# Nanobody recognition of a YqcC-like domain

The target is a YqcC-like domain-containing protein.

Target sequence: MNTENQVRQILEDIEQAMRDEKLWHATPPEAEAFESKEPFSVDTMSAEQWLQWVLVPRMYALLEAQAPLPTRFAITPYFEVAMPEALRLLSQLQRLDDLLNIED

Starting nanobody, numbered sequentially: EVQLQASGGGLVQPGGSLRLSCAASGIVLFFSDVSWYRQAPGKQREVVATITMTDTINYQDSVEGRFTISRDMAKNTVYLQMNSLKPEDTAVYFCNARDELRGGQDYWGQGTQVTVSS

Here is the predicted structure of the unmutated complex.
């Protein structure tokens, strides 16, 4: 399985883990939340909102365009602090970090 | 290693247009806040335009309506389209990328000269 297919699979597993932990929601944040200038939009979004509405869609956009994937990828520590009990999600985030960070 | 390459400067007459490019290697600009700065001789470097990772765009008042920042995800490049150029736009232009995924570390490109002169 090539890297793009592995990323697609991990993104699907992230969505499923988020659904299982009741972190995946149908309603996006208000438009103003997307105007944040802080890392991870920490001032306007919860960690799960940023993951669902910023990271995941942008990763799919890169895959669709066959654009370069990020190589300095280390997001799991943020989520370990924000939701330490979400063990299934943290496992999937670590898979993503491991896959992409090696190419750094 | 991260490298940013600013290009597209040149000499133009007042009212002319230029398109600056900031191409990156070693980081993916789609996950960065990208800013164009300029520095005129004897002046402090100033921010001209910013596009955030979530595509929020801000312009300095003096260029709003004349300059447009955009990104091309596939080419890993951010552009600054500069229209209706004035002599006061004369400066060296720099691009800056702040990597949102690694705590906001800044990277700077070499500058490109823009000269607006009759």
């Amino acid at each position: 399985m090539n890297t793009e297919n592995q990323v697609r699979q991990i993104l699907e597993d992230i969505e499923q883990a988020m659904r299982d932990e009741k972190l995946w929601h149908a309603t996006p944040p208000e438009a103003e939340a997307f105007e944040s200038k802080e890392p991870f939009s920490v001032d306007t979004m919860s960690a799960e909102q940023w993951l669902q509405w910023v990271l995941v869609p942008r990763m799919y956009a890169l895959l669709e365009a066959q654009a370069p994937l990020p190589t300095r990828f280390a997001i799991t520590p943020y989520f370990e602090v924000a939701m330490p009990e979400a063990l299934r999600l943290l496992s999937q985030l670590q898979r993503l970090d491991d896959l992409l960070n090696i190419e750094d | 290693e991260v490298q940013l390459q600013a290009s597209g400067g040149g000499l133009v007459q007042p009212g002319g247009s230029l398109r600056l490019s900031c191409a990156a290697s070693g980081i993916v600009l789609f996950f960065s806040d990208v800013s164009w700065y300029r520095q005129a001789p004897g002046k402090q470097r100033e921010v001209v335009a910013t596009i955030t990772m979530t595509d929020t765009i801000n312009y300095q008042d003096s260029v709003e309506g004349r300059f447009t920042i955009s990104r091309d995800m596939a080419k890993n490049t951010v552009y600054l389209q500069m229209n209706s150029l004035k002599p006061e736009d004369t400066a060296v232009y720099f691009c800056n990328a702040r990597d949102e995924l690694r705590g906001g570390q800044d990277y700077w490109g070499q500058g490109t000269q823009v000269t607006v002169s009759s």

All structures and binding effects described here come from computation, not experiment.

## Trial 1: Asn58Arg

The starting nanobody is the first template, the best design so far. Its Asn58 hydrogen-bonds to target Lys37. In this binder, Asn58Arg is not predicted to alter binding appreciably, and the template stays. The arginine rests against Lys37, where added contact may offset the nearness of like charges.

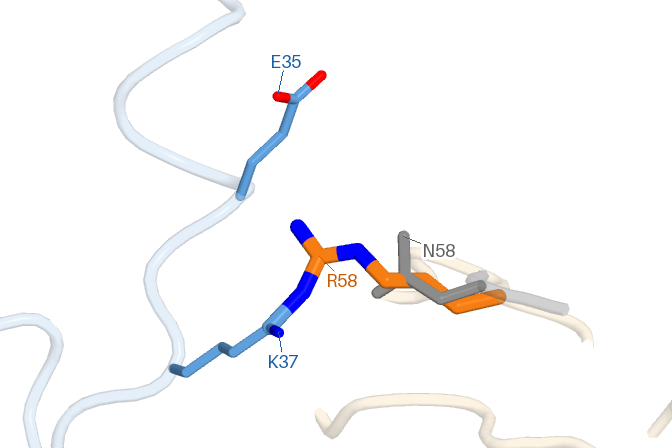
Asn58Arg beside target Glu35 and Lys37, with the old side chain gray, the new one orange and target residues blue. Each close-up shows one of several predicted models, with close polar atoms joined by dashes; the discussion ignores those that don't recur across predictions.

## Trial 2: Val28Ile/Met53Phe/Asp55Gly/Leu101Phe

Val28 touches target Leu62, Pro68 and Pro70, and Met53 meets target Trp50 and Arg58. Asp55 forms a salt bridge with that arginine, while Leu101 lies against target Trp50, Phe73 and Ile75. With these mutations, the modelled binder grips the target far worse, and the template is kept. No reliable binding arrangement emerges. Added bulk or the missing charge could be responsible, but the effects cannot be separated.

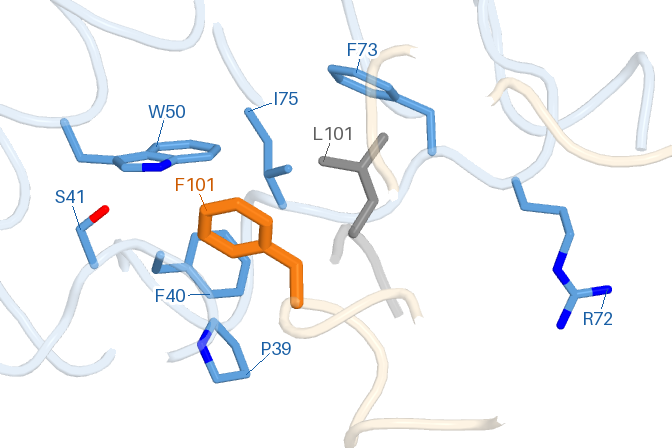
Leu101Phe, overlaid on the earlier design's pose, near target Trp50, Phe73 and Ile75.

## Trial 3: Glu100Asp

Glu100, in CDR3, only grazes the target loop from Lys37 to Phe40. Introduced into the binder, Glu100Asp gives a predicted affinity that is roughly conserved, so it is set aside. The aspartate sits against target Pro39, and a shorter acid seems to serve equally well.

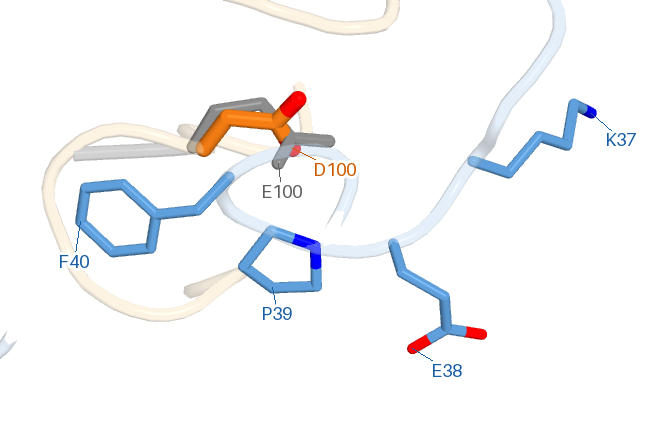
Glu100Asp beside target Lys37, Glu38, Pro39 and Phe40.

## Trial 4: Leu101Asp

Leu101 occupies the nonpolar patch of target Trp50, Phe73 and Ile75. As for Leu101Asp, the binder ends up binding far worse in the prediction, and the leucine stays. The complex cannot be placed with confidence, plausibly because a carboxylate is costly to strip of water among such groups.

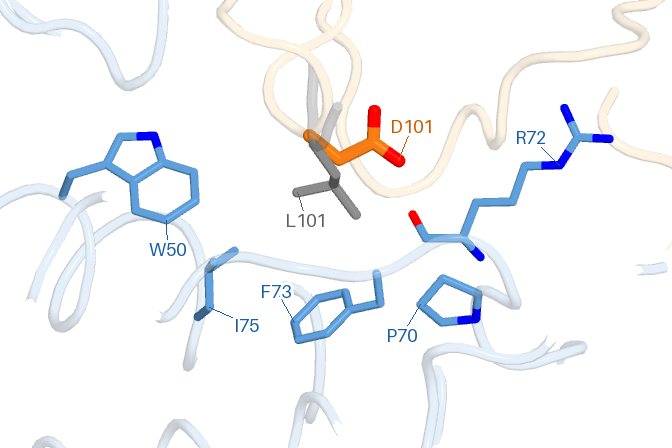
Leu101Asp near target Trp50, Phe73 and Ile75.

## Trial 5: Met53Ile/Thr54Phe/Asp55Trp/Leu101Ile

Met53 and Asp55 engage target Arg58, and Leu101 covers the patch around target Phe73. Thr54 touches target Val54 and hydrogen-bonds to the backbone of target Phe34. The prediction is that these mutations leave the binder holding the target less tightly, so none is retained. The binding geometry is uncertain. Aromatic rings in place of small polar groups may disrupt CDR2, though no single mutation can be blamed.

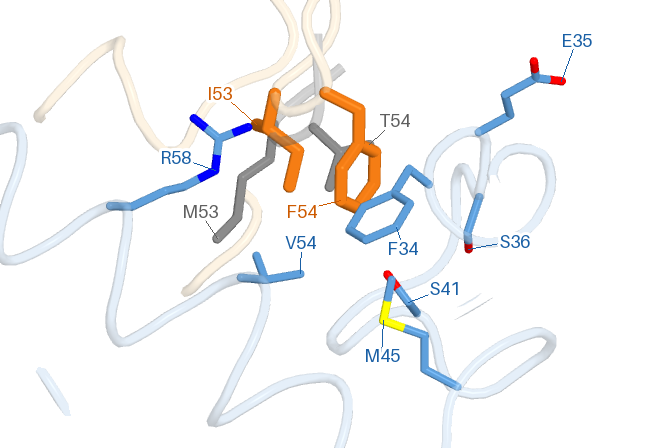
Thr54Phe and Met53Ile near target Phe34, Val54 and Arg58.

## Trial 6: Asn58Gly

The template's Asn58 still hydrogen-bonds to target Lys37. In this binder, Asn58Gly leaves computed binding about the same and is not adopted. Glycine makes no persistent contact. Together with the arginine result, this suggests that the hydrogen bond contributes little.

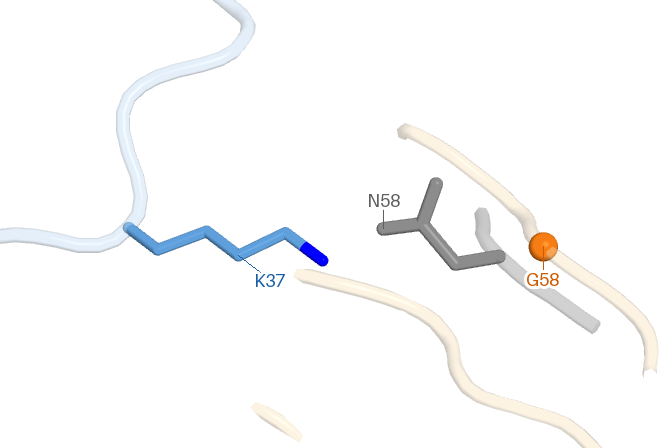
Asn58Gly opposite target Lys37.

## Trial 7: Phe31Leu

Phe31, in CDR1, contacts target Leu55, Arg58, Met59, Leu62 and Pro70. With Phe31Leu, the binder is predicted to grip the target better and becomes the template. Leucine keeps only Leu62 and Pro70, while binder Met73 gains target Ala65 and binder Val28 loses target Pro68. The contacts do not readily explain the gain, though a smaller hydrophobe may seat more comfortably.

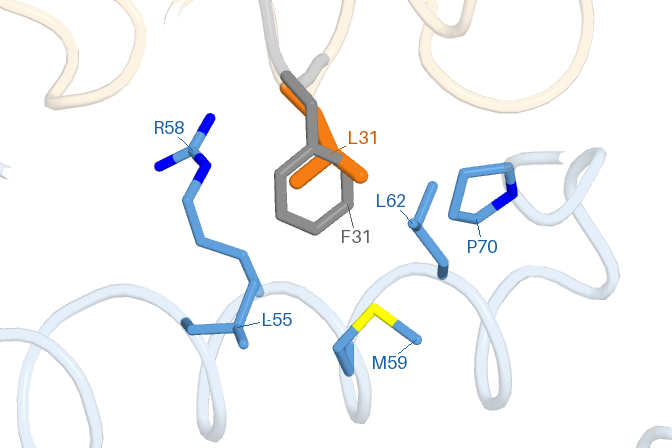
Phe31Leu among target Leu55, Arg58, Met59, Leu62 and Pro70.

## Trial 8: Val28Tyr

Val28 now nestles against target Leu62, Leu69 and Pro70. Introduced into the binder, Val28Tyr gives a predicted affinity that is severely compromised, and valine is kept. No dependable complex is found, perhaps because the ring is too large for this site.

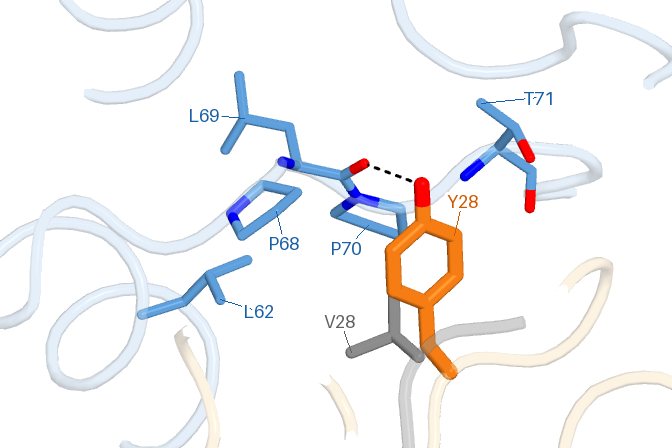
Val28Tyr near target Leu62, Pro68, Leu69 and Pro70.

## Trial 9: Phe30Asp

Phe30 lies across target Arg58, Ala61 and Leu62, and its backbone hydrogen-bonds to the arginine. As for Phe30Asp, the modelled binder ends up binding worse, leaving the template unchanged. Aspartate keeps the backbone bond and Leu62 contact and adds a salt bridge to Arg58, but loses the packing against Arg58 and Ala61. Covering this helix apparently matters more than another charge pair.

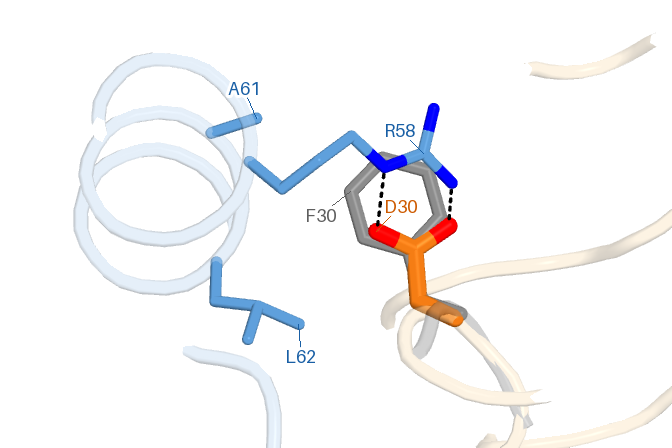
Phe30Asp facing target Arg58, Ala61 and Leu62.

## Trial 10: Met53Gln

Met53 leans on target Arg58 and hydrogen-bonds to it through the backbone. Met53Gln is expected to leave the binder holding the target less tightly, and it is dropped. The backbone bond survives, but the packing goes, and a new bond from binder Arg102 to the backbone of target Thr71 does not compensate. A nonpolar side chain probably suits the arginine's hydrocarbon stem better than an amide does.

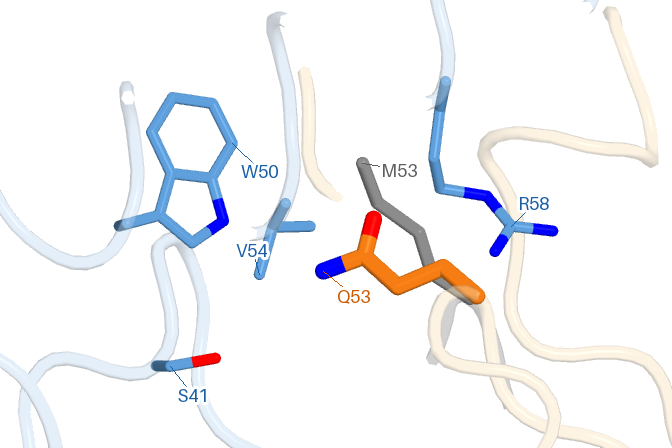
Met53Gln near target Trp50, Val54 and Arg58.

## Trial 11: Val28Phe

Val28 remains against target Leu62, Leu69 and Pro70. In this binder, Val28Phe sharply reduces predicted binding and is discarded. As with tyrosine, the complex is poorly defined, which implicates the ring's bulk rather than the hydroxyl.

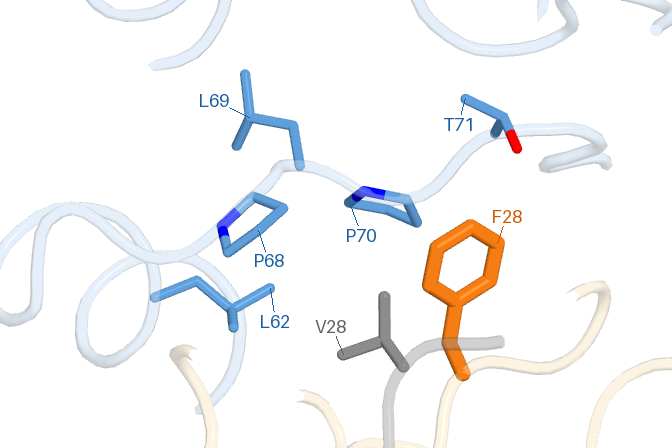
Val28Phe near target Leu62, Pro68, Leu69 and Pro70.

## Trial 12: Thr56Val

Thr56 hydrogen-bonds to the backbone of target Phe34. With Thr56Val, the modelled binder grips the target about the same, and the template stands. Valine, similar in shape but lacking the hydroxyl, touches target Glu35 instead. The hydrogen bond appears dispensable.

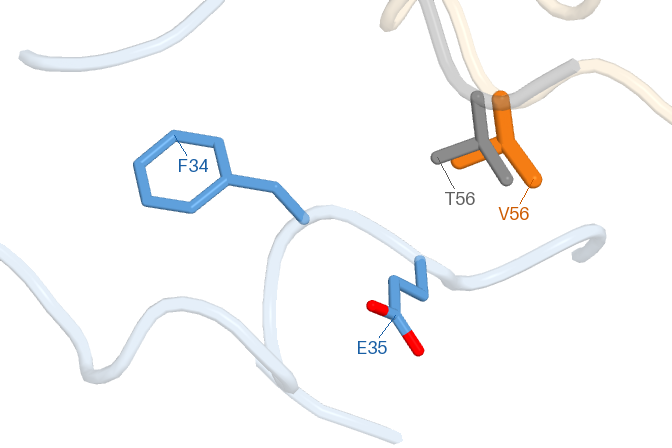
Thr56Val beside target Phe34 and Glu35.

## Trial 13: Val28Ile

Val28's partners are again target Leu62, Leu69 and Pro70. Introduced into the binder, Val28Ile gives a computed affinity that is essentially conserved, so valine stays. Isoleucine also reaches target Pro68, and binder Glu100 gains a hydrogen bond to the backbone of target Phe40. The site seems to accept one extra carbon, though not an aromatic ring.

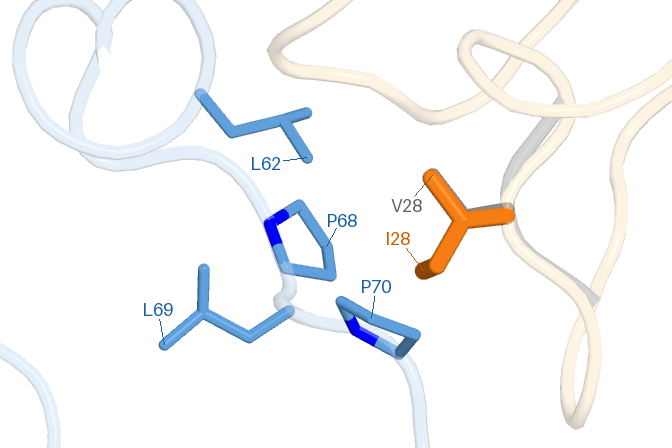
Val28Ile among target Leu62, Pro68, Leu69 and Pro70.

## Trial 14: Leu101Ser

In the current template, Leu101 touches target Trp50 and Phe73. As for Leu101Ser, the binder ends up binding better in the prediction and becomes the template. Serine keeps Phe73 and forms a backbone-to-backbone hydrogen bond with target Ala74. Binder Met53 gains target Trp50, Val54 and Leu55, while binder Arg102 loses its bond to the backbone of target Arg72. A small neutral residue may let the main chain approach without the cost of burying aspartate's charge.

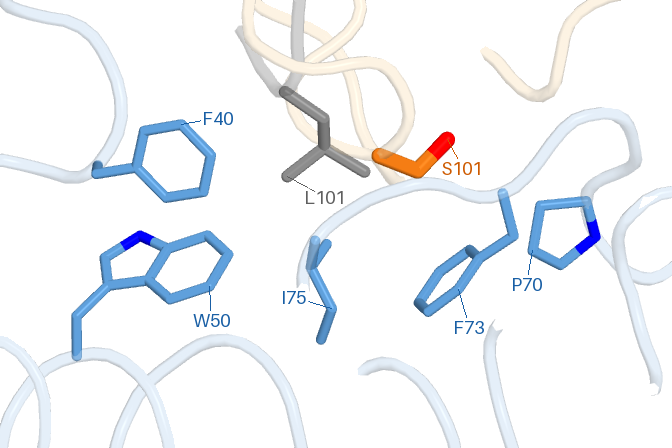
Leu101Ser near target Trp50, Phe73 and Ile75.

## Trial 15: Gly26Ala

Gly26 makes only glancing contact with target Thr71 and Asp104. Gly26Ala is predicted to leave the binder holding the target far less tightly, so glycine is retained. No trustworthy arrangement results, and such faint contacts do not explain why. CDR1 may need a backbone conformation that glycine adopts most easily.

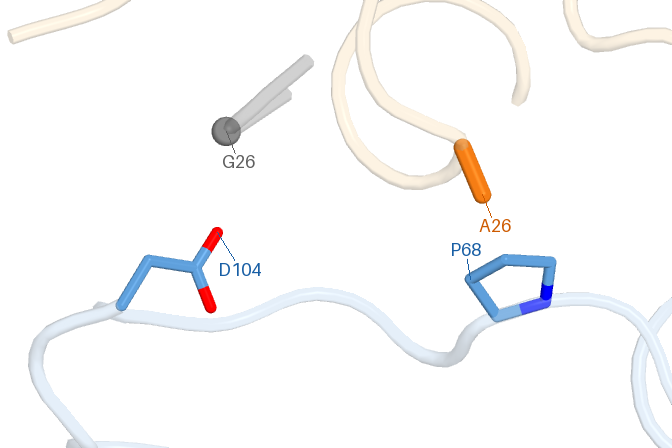
Gly26Ala, overlaid on the earlier design's pose, near target Pro68 and Asp104.

## Trial 16: Phe30Trp

Phe30 covers target Arg58, Ala61 and Leu62, with its backbone bonded to the arginine. In this binder, Phe30Trp boosts predicted binding and is carried forward. Tryptophan preserves these contacts and adds a hydrogen bond to the backbone of Arg58, while binder Arg102 gains a salt bridge with target Asp104. The indole likely succeeds by supplying a donor along with the broad surface that aspartate lacks.

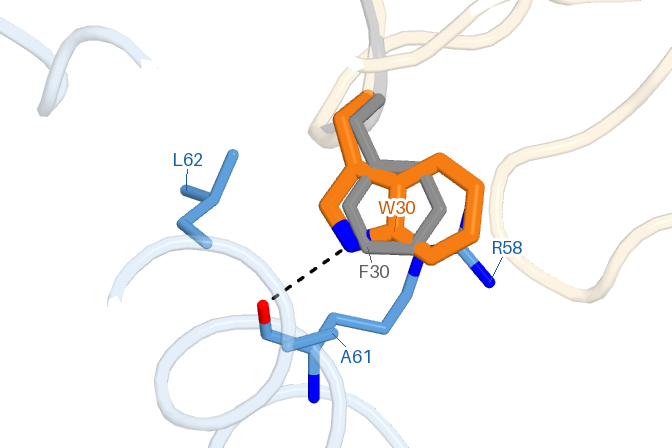
Phe30Trp against target Arg58, Ala61 and Leu62.

## Trial 17: Leu29Phe/Met53Ile/Thr56Arg/Glu100Asp

Leu29 has no lasting target contact, whereas Met53 touches target Trp50, Val54, Leu55 and Arg58. Thr56 meets target Glu35 and bonds to the backbone of target Phe34. Glu100 meets target Pro39 and bonds to the backbone of target Phe40. With these mutations, the binder is predicted to grip the target better, and all enter the template.

Phe29 likewise has no steady partner, and Ile53 keeps Val54 and Arg58. Arg56 lies along Phe34 and Glu35, forming a salt bridge with the latter, while Asp100 keeps its predecessor's contacts and adds packing against Phe40. Elsewhere, binder Val2 reaches target Arg72, and binder Gly26 pairs with the backbone of target Thr71 and Arg72. Binder Arg102 loses its bonds to Thr71 but also its proximity to Arg72's like charge. No mutation can be credited individually, and Glu100Asp alone was neutral in an earlier template.

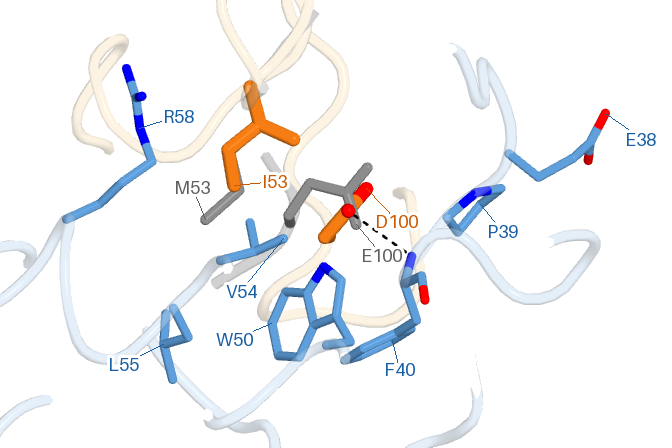
Met53Ile and Glu100Asp near target Pro39, Phe40, Val54 and Arg58.

## Trial 18: Asp100Thr

Asp100 rests on target Pro39 and Phe40 and hydrogen-bonds to the latter's backbone. Introduced into the binder, Asp100Thr gives a predicted affinity that is badly compromised, and aspartate stays. The binder can no longer be positioned reliably. Since glutamate and aspartate both serve, this loop may favor a carboxylate.

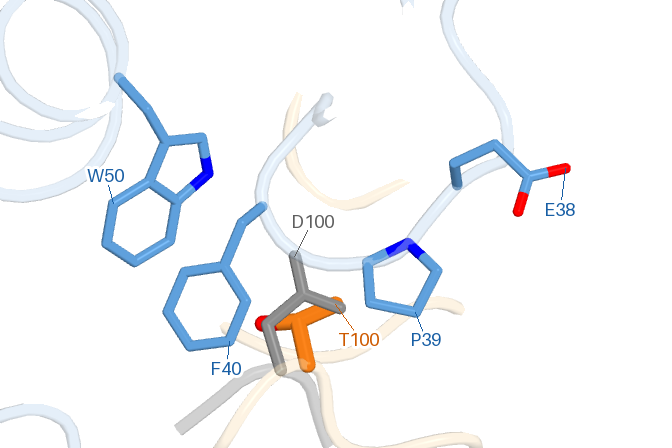
Asp100Thr, overlaid on the earlier design's pose, near target Glu38, Pro39 and Phe40.

## What the target asks of a binder

The best design is the template from trial 17, carrying Leu29Phe/Phe30Trp/Phe31Leu/Met53Ile/Thr56Arg/Glu100Asp/Leu101Ser. It is predicted to bind far better than the starting nanobody, with a confidently modelled interface.

Final sequence: EVQLQASGGGLVQPGGSLRLSCAASGIVFWLSDVSWYRQAPGKQREVVATITITDRINYQDSVEGRFTISRDMAKNTVYLQMNSLKPEDTAVYFCNARDDSRGGQDYWGQGTQVTVSS

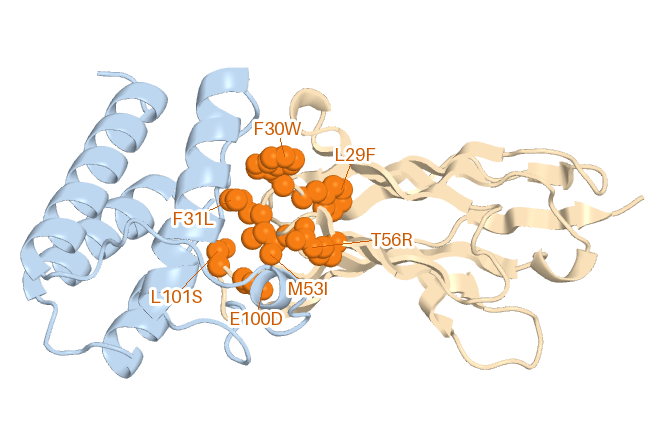
The whole final complex, with the target pale blue, the binder pale orange and side chains that differ from the start as orange spheres.

Around target Arg58, Leu62 and Pro70, the predictions favor closely fitted hydrophobes in CDR1: valine or isoleucine at binder position 28, tryptophan at 30 and leucine at 31. They also favor keeping Gly26, whose backbone pairs with the target's.

In CDR2, they favor a nonpolar side chain at 53 against target Val54 and Arg58. The best design retains Thr54 and Asp55, bonded to target Phe34 and Arg58 respectively, and pairs Arg56 with target Glu35, although none of these residues is assessed alone. Binder position 58 appears permissive.

In CDR3, the predictions favor an acid at 100 beside target Pro39 and Phe40, and small, neutral serine at 101 beside target Phe73 and Ala74. They argue against aromatic rings at 28, aspartate at 30 or 101, glutamine at 53, threonine at 100 and even a methyl group at 26.